# Nanobody design against a Clostridium DUF1659 protein

The target is a DUF1659 domain-containing protein from Clostridium.

Target sequence: MINSTAMKSTLAIKYVAGQDEGGKDILKTQRLGSVKTAATDENMFLVAAALGSLLLNPSVEVRRENENLIVSE

Starting nanobody, numbered sequentially like the target: QVQLVESGGGLVQAGDSLRLSCAASGLTFSDYAVGWFRQAPGREREFVASIIGNDAFTYGTDSVKGRFAISRDNAKNTMYLQMNSLKPEDTAVYYCAAVSLSRPSPSGAYWGQGTQVTVSS

Computed backbone of the complex, before any changes:
Amino acid sequence: MINSTAMKSTLAIKYVAGQDEGGKDILKTQRLGSVKTAATDENMFLVAAALGSLLLNPSVEVRRENENLIVSE
Amino acid sequence: QVQLVESGGGLVQAGDSLRLSCAASGLTFSDYAVGWFRQAPGREREFVASIIGNDAFTYGTDSVKGRFAISRDNAKNTMYLQMNSLKPEDTAVYYCAAVSLSRPSPSGAYWGQGTQVTVSS
């Protein structure tokens, strides 16, 4: 039987870091690691919003990245 | 009146640990996204870690990953940053900050005065 065990989640925040010479947005991704796998999507979104406010770098996309351990038992 | 007061900084050697504290008055940490930032001389202020509810988040770069842990004691209205395996590049002024969860905006953010952490090689 194959089982998958959640090991960790990472909050990835894509944000506008500035503009290039043509005025096009420069996008960067900041990762906040080692969140508990039980962290809620709502709390992840609220942290991203708070960071955008504090750093004046509004987020354009918020993702949860999960790591799972897959084993045969 | 909101006040955030950091403490626990100091001069340490590379490899040492420090625990920073941020005590709040005039706000209840559980109603805020709270976190730690740092600023080294000549550099921009950067995010270190935050906590919201029971969920803790840390900056995911190799420079702090796995070495720093944030926690909160709601009964004392105090937030902590445990810093392990300190490196000279961790030298900075460390600030705590809080942003209201209901209206996250720059005008609704509160910052502490900062506490210096110096890590010698």

All structures and binding effects described here are computed predictions, not experimental findings.

## Round 1: T58K/L101Y

The substitutions alter binder Thr58 in CDR2 and Leu101 in CDR3. Neither has assignable contacts, because the starting design, the first parent, has no reliable binding pose. With T58K/L101Y in place, the binder is predicted to underperform the parent. Its placement is equally uncertain, leaving the decline unexplained.

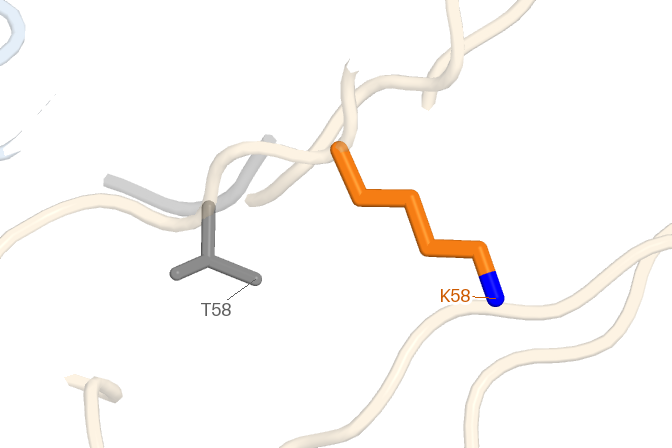
T58K, with no target residue near enough to draw; close-ups show old side chains in gray, new ones in orange and target residues in blue. Only one of the repeated predictions is pictured each time, with dashes for its possible hydrogen bonds; the text counts only contacts that most of the models share.

## Round 2: T58V/L101P

The same two unplaced residues change, Thr58 losing its hydroxyl and Leu101 becoming a rigid proline. Under T58V/L101P, the interface is expected to weaken. Again no dependable pose emerges to suggest a cause.

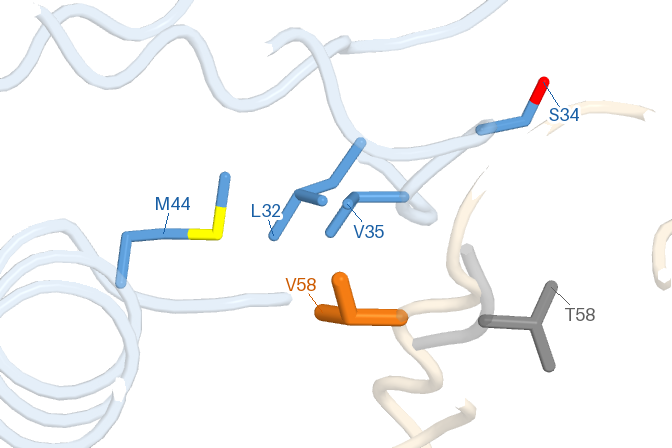
T58V with target Leu32, Ser34, Val35 and Met44.

## Round 3: A97Y/A109Y

Tyrosines replace Ala97 and Ala109, near opposite ends of CDR3 and without known partners. The variant performs worse than the parent in the prediction. The added aromatic surface does not establish a binding mode.

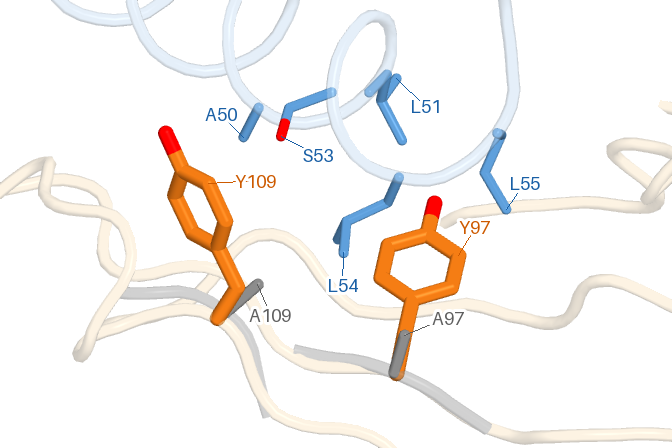
A97Y/A109Y with target Ala50, Leu51, Ser53, Leu54 and Leu55.

## Round 4: F57Q/L101G

Two hydrophobic side chains with undefined contacts are replaced, Phe57 in CDR2 by a polar amide and Leu101 by glycine. The computed comparison favors the parent. With the complex still unresolved, neither substitution can be singled out.

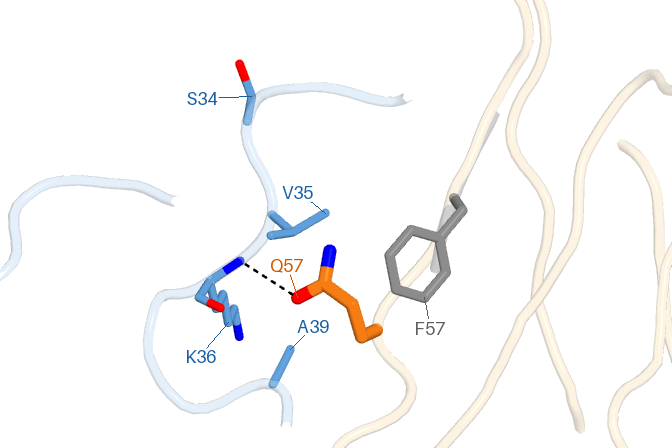
F57Q with target Ser34, Val35, Lys36 and Ala39.

## Round 5: D55L/F57N/L101P/S105P

CDR2 loses the charge of Asp55 and the ring of Phe57, while CDR3 gains prolines at Leu101 and Ser105. None has established contacts. With these substitutions, the binder is predicted to fall short of the parent. It too lacks a credible pose, and the starting design is retained.

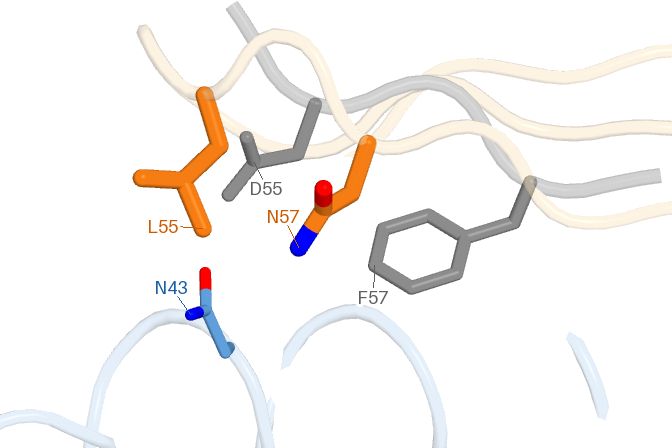
D55L/F57N with target Asn43.

## Round 6: A33L

Ala33 in CDR1, also without assignable contacts, grows into a leucine. Under A33L, the modelled interface becomes stronger. A defined pose now appears, with Leu33 against Val47 and Ala50 on a target helix. The longer side chain probably reaches a nonpolar surface that a methyl group cannot, anchoring the binder. This variant becomes the parent.

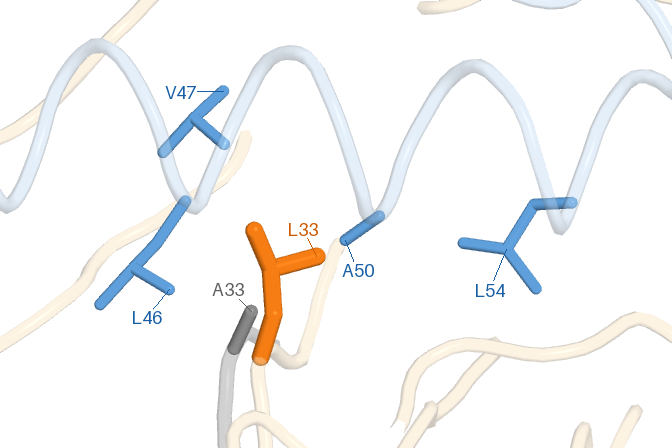
A33L with target Leu46, Val47, Ala50 and Leu54.

## Round 7: A56D/S102R/S105T/G108Y

In CDR2, Ala56 grazes target Gly33 and Ser34. In CDR3, Ser105 has a backbone-mediated hydrogen bond to target Ser53, while Ser102 and Gly108 make no lasting contact. The variant is predicted to perform worse than the parent. The pose becomes unreliable, and the effects of new charge and added bulk cannot be separated.

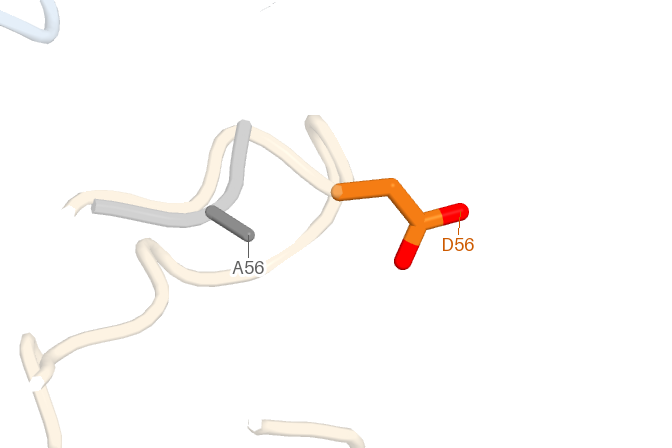
A56D, with no target residue near enough to draw.

## Round 8: L33G/S105G

Glycines replace Leu33, which rests on target Val47 and Ala50, and Ser105, the partner of target Ser53. The calculation places this variant far below the parent. It has no defined pose. Removal of the leucine anchor is a plausible cause, given round 6, although a more flexible CDR3 may contribute.

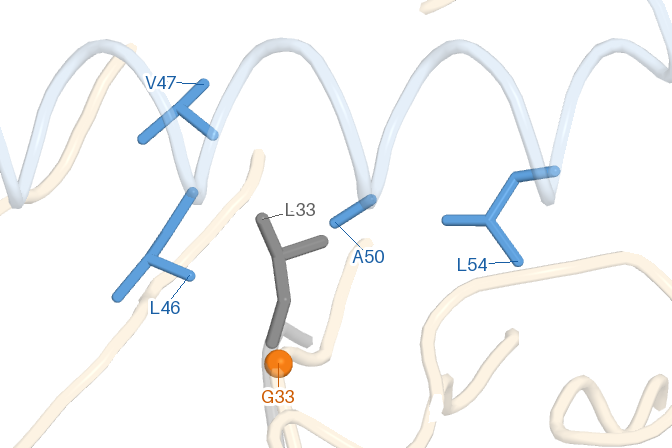
L33G with target Leu46, Val47, Ala50 and Leu54.

## Round 9: I52M

Ile52 in CDR2 lies against target Asn43, and methionine offers a longer, unbranched alternative. With I52M in place, the binder is expected to underperform the parent. Met52 still meets Asn43 and gains no partner, so the contacts do not explain the decline.

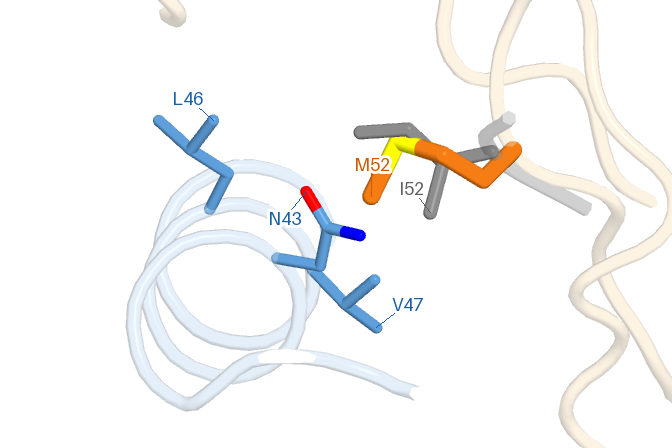
I52M with target Asn43, Leu46 and Val47.

## Round 10: P104Y

Pro104 in CDR3 touches target Ala49 and Ala50 and has a backbone-mediated hydrogen bond to Ser53. Under P104Y, the predicted interface is neither stronger nor weaker. Tyr104 keeps both alanines and adds target Leu46, and binder Asn54 gains a backbone hydrogen bond with target Lys36. However, the Ser53 bond disappears, and binder Ala97 and Pro106 leave target Leu54 and Leu56, respectively. Gains and losses seem to cancel, and the parent stays.

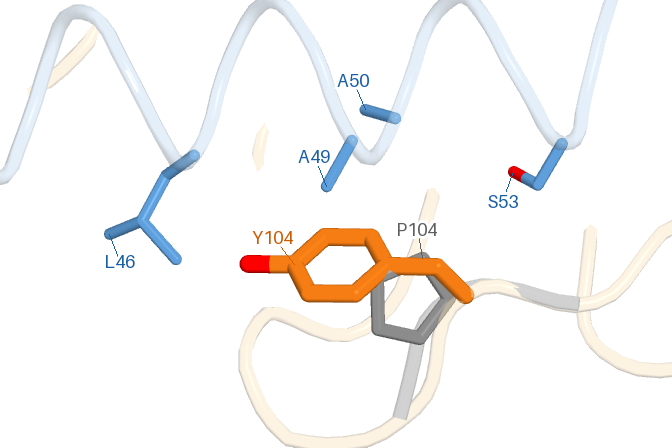
P104Y with target Leu46, Ala49, Ala50 and Ser53.

## Round 11: L33S/D55Y/V99I/A109G

Leu33 covers target Val47 and Ala50, while Asp55 touches target Ala39 and hydrogen-bonds to Asn43 and the Thr40 backbone. In CDR3, Val99 contacts target Ala50 and Leu54, and Ala109 only brushes Leu54. The variant performs far worse than the parent in the model. No trustworthy pose remains. Losing both the hydrophobic anchor and the aspartate's hydrogen bonding could account for this, but no substitution is isolated.

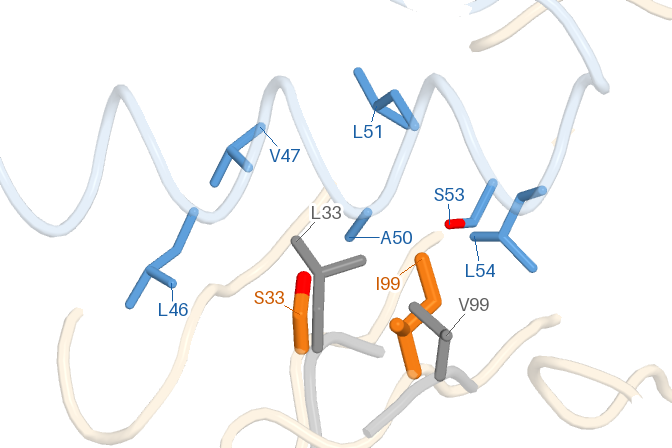
L33S/V99I with target Leu46, Val47, Ala50, Leu51, Ser53 and Leu54.

## Round 12: I52P/P106M

Ile52, adjoining target Asn43, becomes proline, while Pro106, lying on target Ser53 and Leu56, becomes methionine. Predicted binding is poorer than the parent's. The pose is no longer secure, perhaps because adding one proline and removing another disturbs the shapes of CDR2 and CDR3.

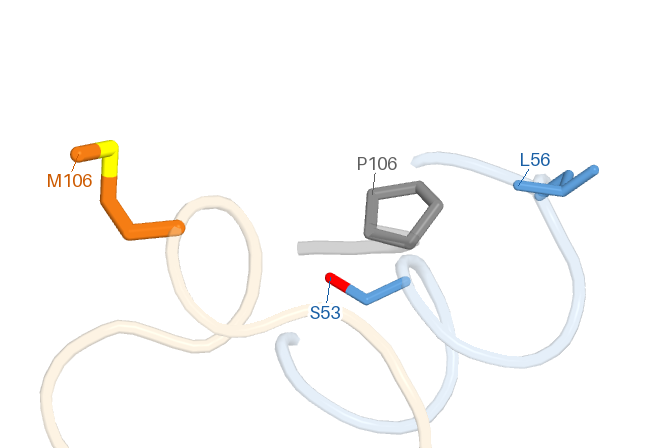
P106M with target Ser53 and Leu56.

## Round 13: S50R/F57Y/Y59W/L101G

In CDR2, Ser50 skims target Val47, Phe57 nestles among target Leu11, Leu32, Val35, Met44 and Val47, and Tyr59 touches target Gln30. Leu101 contacts target Leu46. With all four replaced, the binder is predicted to underperform the parent by a wide margin. It cannot be placed reliably. Three enlarged side chains, one charged, may crowd a largely nonpolar surface, though the glycine could also matter.

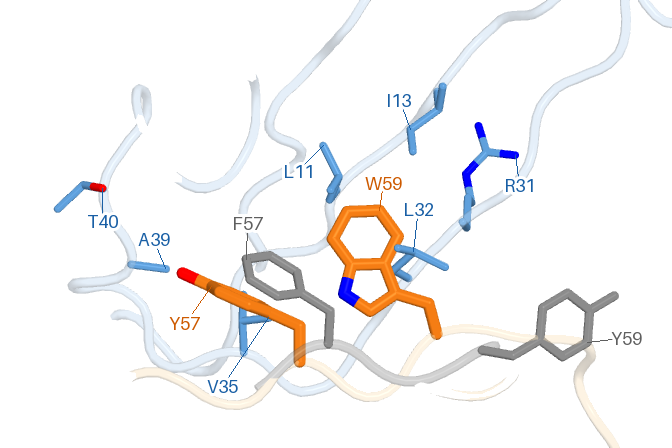
F57Y/Y59W with target Leu11, Ile13, Arg31, Leu32, Val35, Ala39 and Thr40.

## Round 14: Y59F/S105G

Tyr59, beside target Gln30, loses its hydroxyl, and Ser105, bonded to target Ser53, loses its side chain. Under Y59F/S105G, the interface is expected to weaken. Phe59 moves onto target Leu11, Leu32, Val35 and Val47, where it may compete with binder Phe57. Gly105 preserves the backbone hydrogen bond, but binder Pro106 loses contact with Ser53. Either substitution could be responsible.

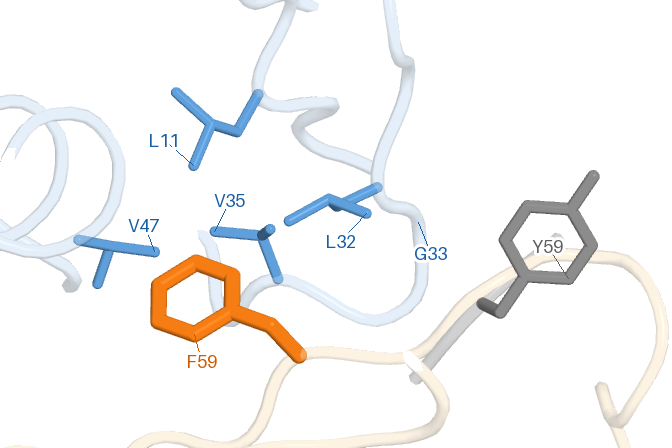
Y59F with target Leu11, Leu32, Gly33, Val35 and Val47.

## Round 15: A56I

Ala56, in marginal contact with target Gly33 and Ser34, becomes a bulkier isoleucine. The variant is predicted to perform worse than the parent. Ile56 only grazes target Val35, and the binder shifts. Leu33 trades target Val47 for Leu51 and Leu54, and framework Arg45 hydrogen-bonds to the target Leu54 backbone. Binder Ala97 loses Leu54, and Pro104 loses its bond to target Ser53. The extra bulk seems to displace the binder while adding little packing of its own.

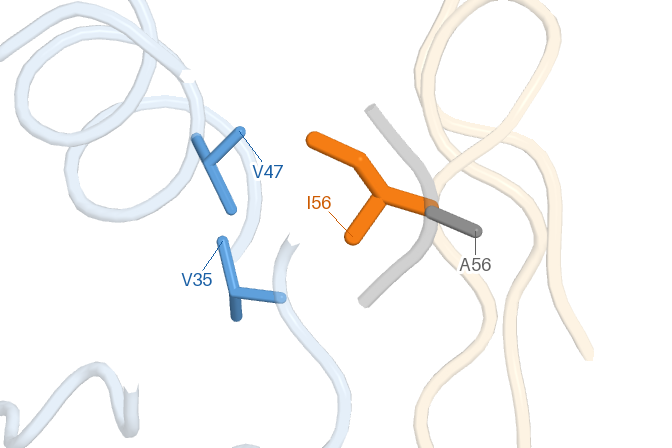
A56I with target Val35 and Val47.

## Round 16: I52M/F57Q

Ile52 contacts target Asn43, and Phe57 occupies the hydrophobic patch formed by target Leu11, Leu32, Val35, Met44 and Val47. The computed comparison favors the variant over the parent. Met52 now reaches target Val47 as well as Asn43, and Gln57 lies along target Val35, Lys36 and Ala39. Binder Asn54 gains a hydrogen bond to Asn43, and Tyr59 gains contact with Val35.

Because I52M alone was unfavorable in this parent, the gain depends on F57Q, either by itself or in partnership. Glutamine may suit the target's loop and let CDR2 settle differently, a benefit not seen in round 4, where Gly101 was present and Leu33 absent. Both substitutions are carried forward.

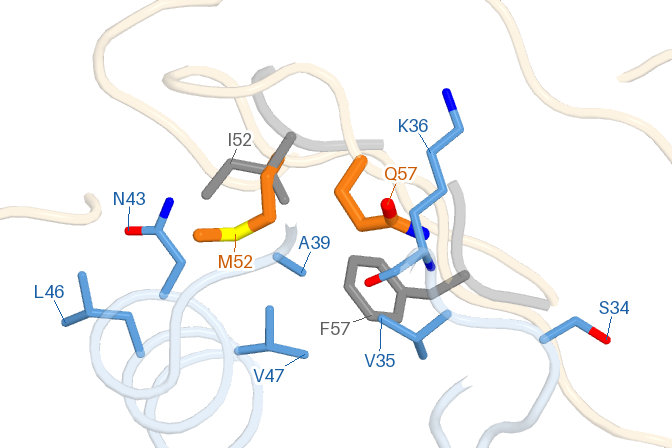
I52M/F57Q with target Ser34, Val35, Lys36, Ala39, Asn43, Leu46 and Val47.

## Round 17: L33F/L101Y/S102R/G108N

Leu33 sits on target Val47 and Ala50, Leu101 now only brushes target Leu46, and Ser102 and Gly108 have no persistent partners. With these substitutions, the binder is predicted to outbind the parent. Phe33 spans target Ala50, Leu51 and Leu54, while Tyr101 and Met52 both rest on target Leu46. Arg102 and Asn108 make no stable contact. Binder Gln57 stops packing against target Lys36, and Pro104 loses target Ala50 and its bond to Ser53.

Broader aromatic coverage of the helix is a reasonable explanation, but individual credit cannot be assigned, and L101Y and S102R each appeared earlier in unfavorable combinations. All four are kept.

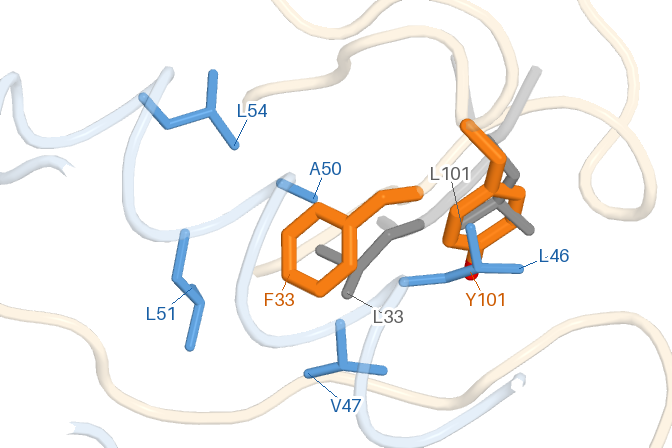
L33F/L101Y with target Leu46, Val47, Ala50, Leu51 and Leu54.

## The resulting design and the target's preferences

The best design overall is the round 17 variant, A33F/I52M/F57Q/L101Y/S102R/G108N relative to the start. It is predicted to bind far better than the starting nanobody, with a confidently modelled interface.

Final sequence: QVQLVESGGGLVQAGDSLRLSCAASGLTFSDYFVGWFRQAPGREREFVASIMGNDAQTYGTDSVKGRFAISRDNAKNTMYLQMNSLKPEDTAVYYCAAVSYRRPSPSNAYWGQGTQVTVSS

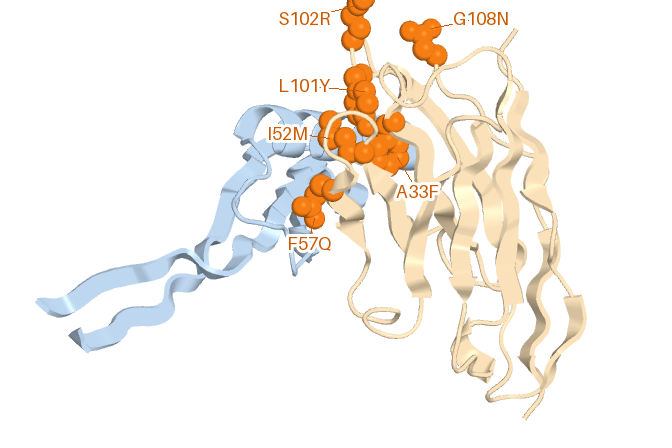
The final complex, with the target in pale blue, the binder in pale orange and side chains differing from the start as orange spheres.

The predictions chiefly favor hydrophobic coverage of the target's helical surface from Leu46 to Leu55. The clearest preference is a large nonpolar residue, leucine or phenylalanine, at binder position 33. Around it, Ala97, Val99 and framework Phe37 and Trp111 converge on target Leu54, and framework Phe47 covers target Leu32 and Leu51. Met52 and Tyr101 meet target Leu46, while Pro104 and Pro106 rest on target Ala49 and Leu56, respectively.

In CDR2, the models favor an aromatic ring beside polar side chains. Tyr59 ends up on the Leu11, Leu32, Val35, Met44 and Val47 patch of the target, once held by Phe57. Gln57, accompanied by Met52, hydrogen-bonds with the target Lys36 backbone, and Asn54 and Asp55 bond to target Asn43.

The predictions argue against small residues at binder position 33 and added bulk at 56. Less directly, since these changes came in combinations, they discourage glycine or proline at 101, proline at 52, replacing Asp55 or Pro106, and enlarging several CDR2 residues at once.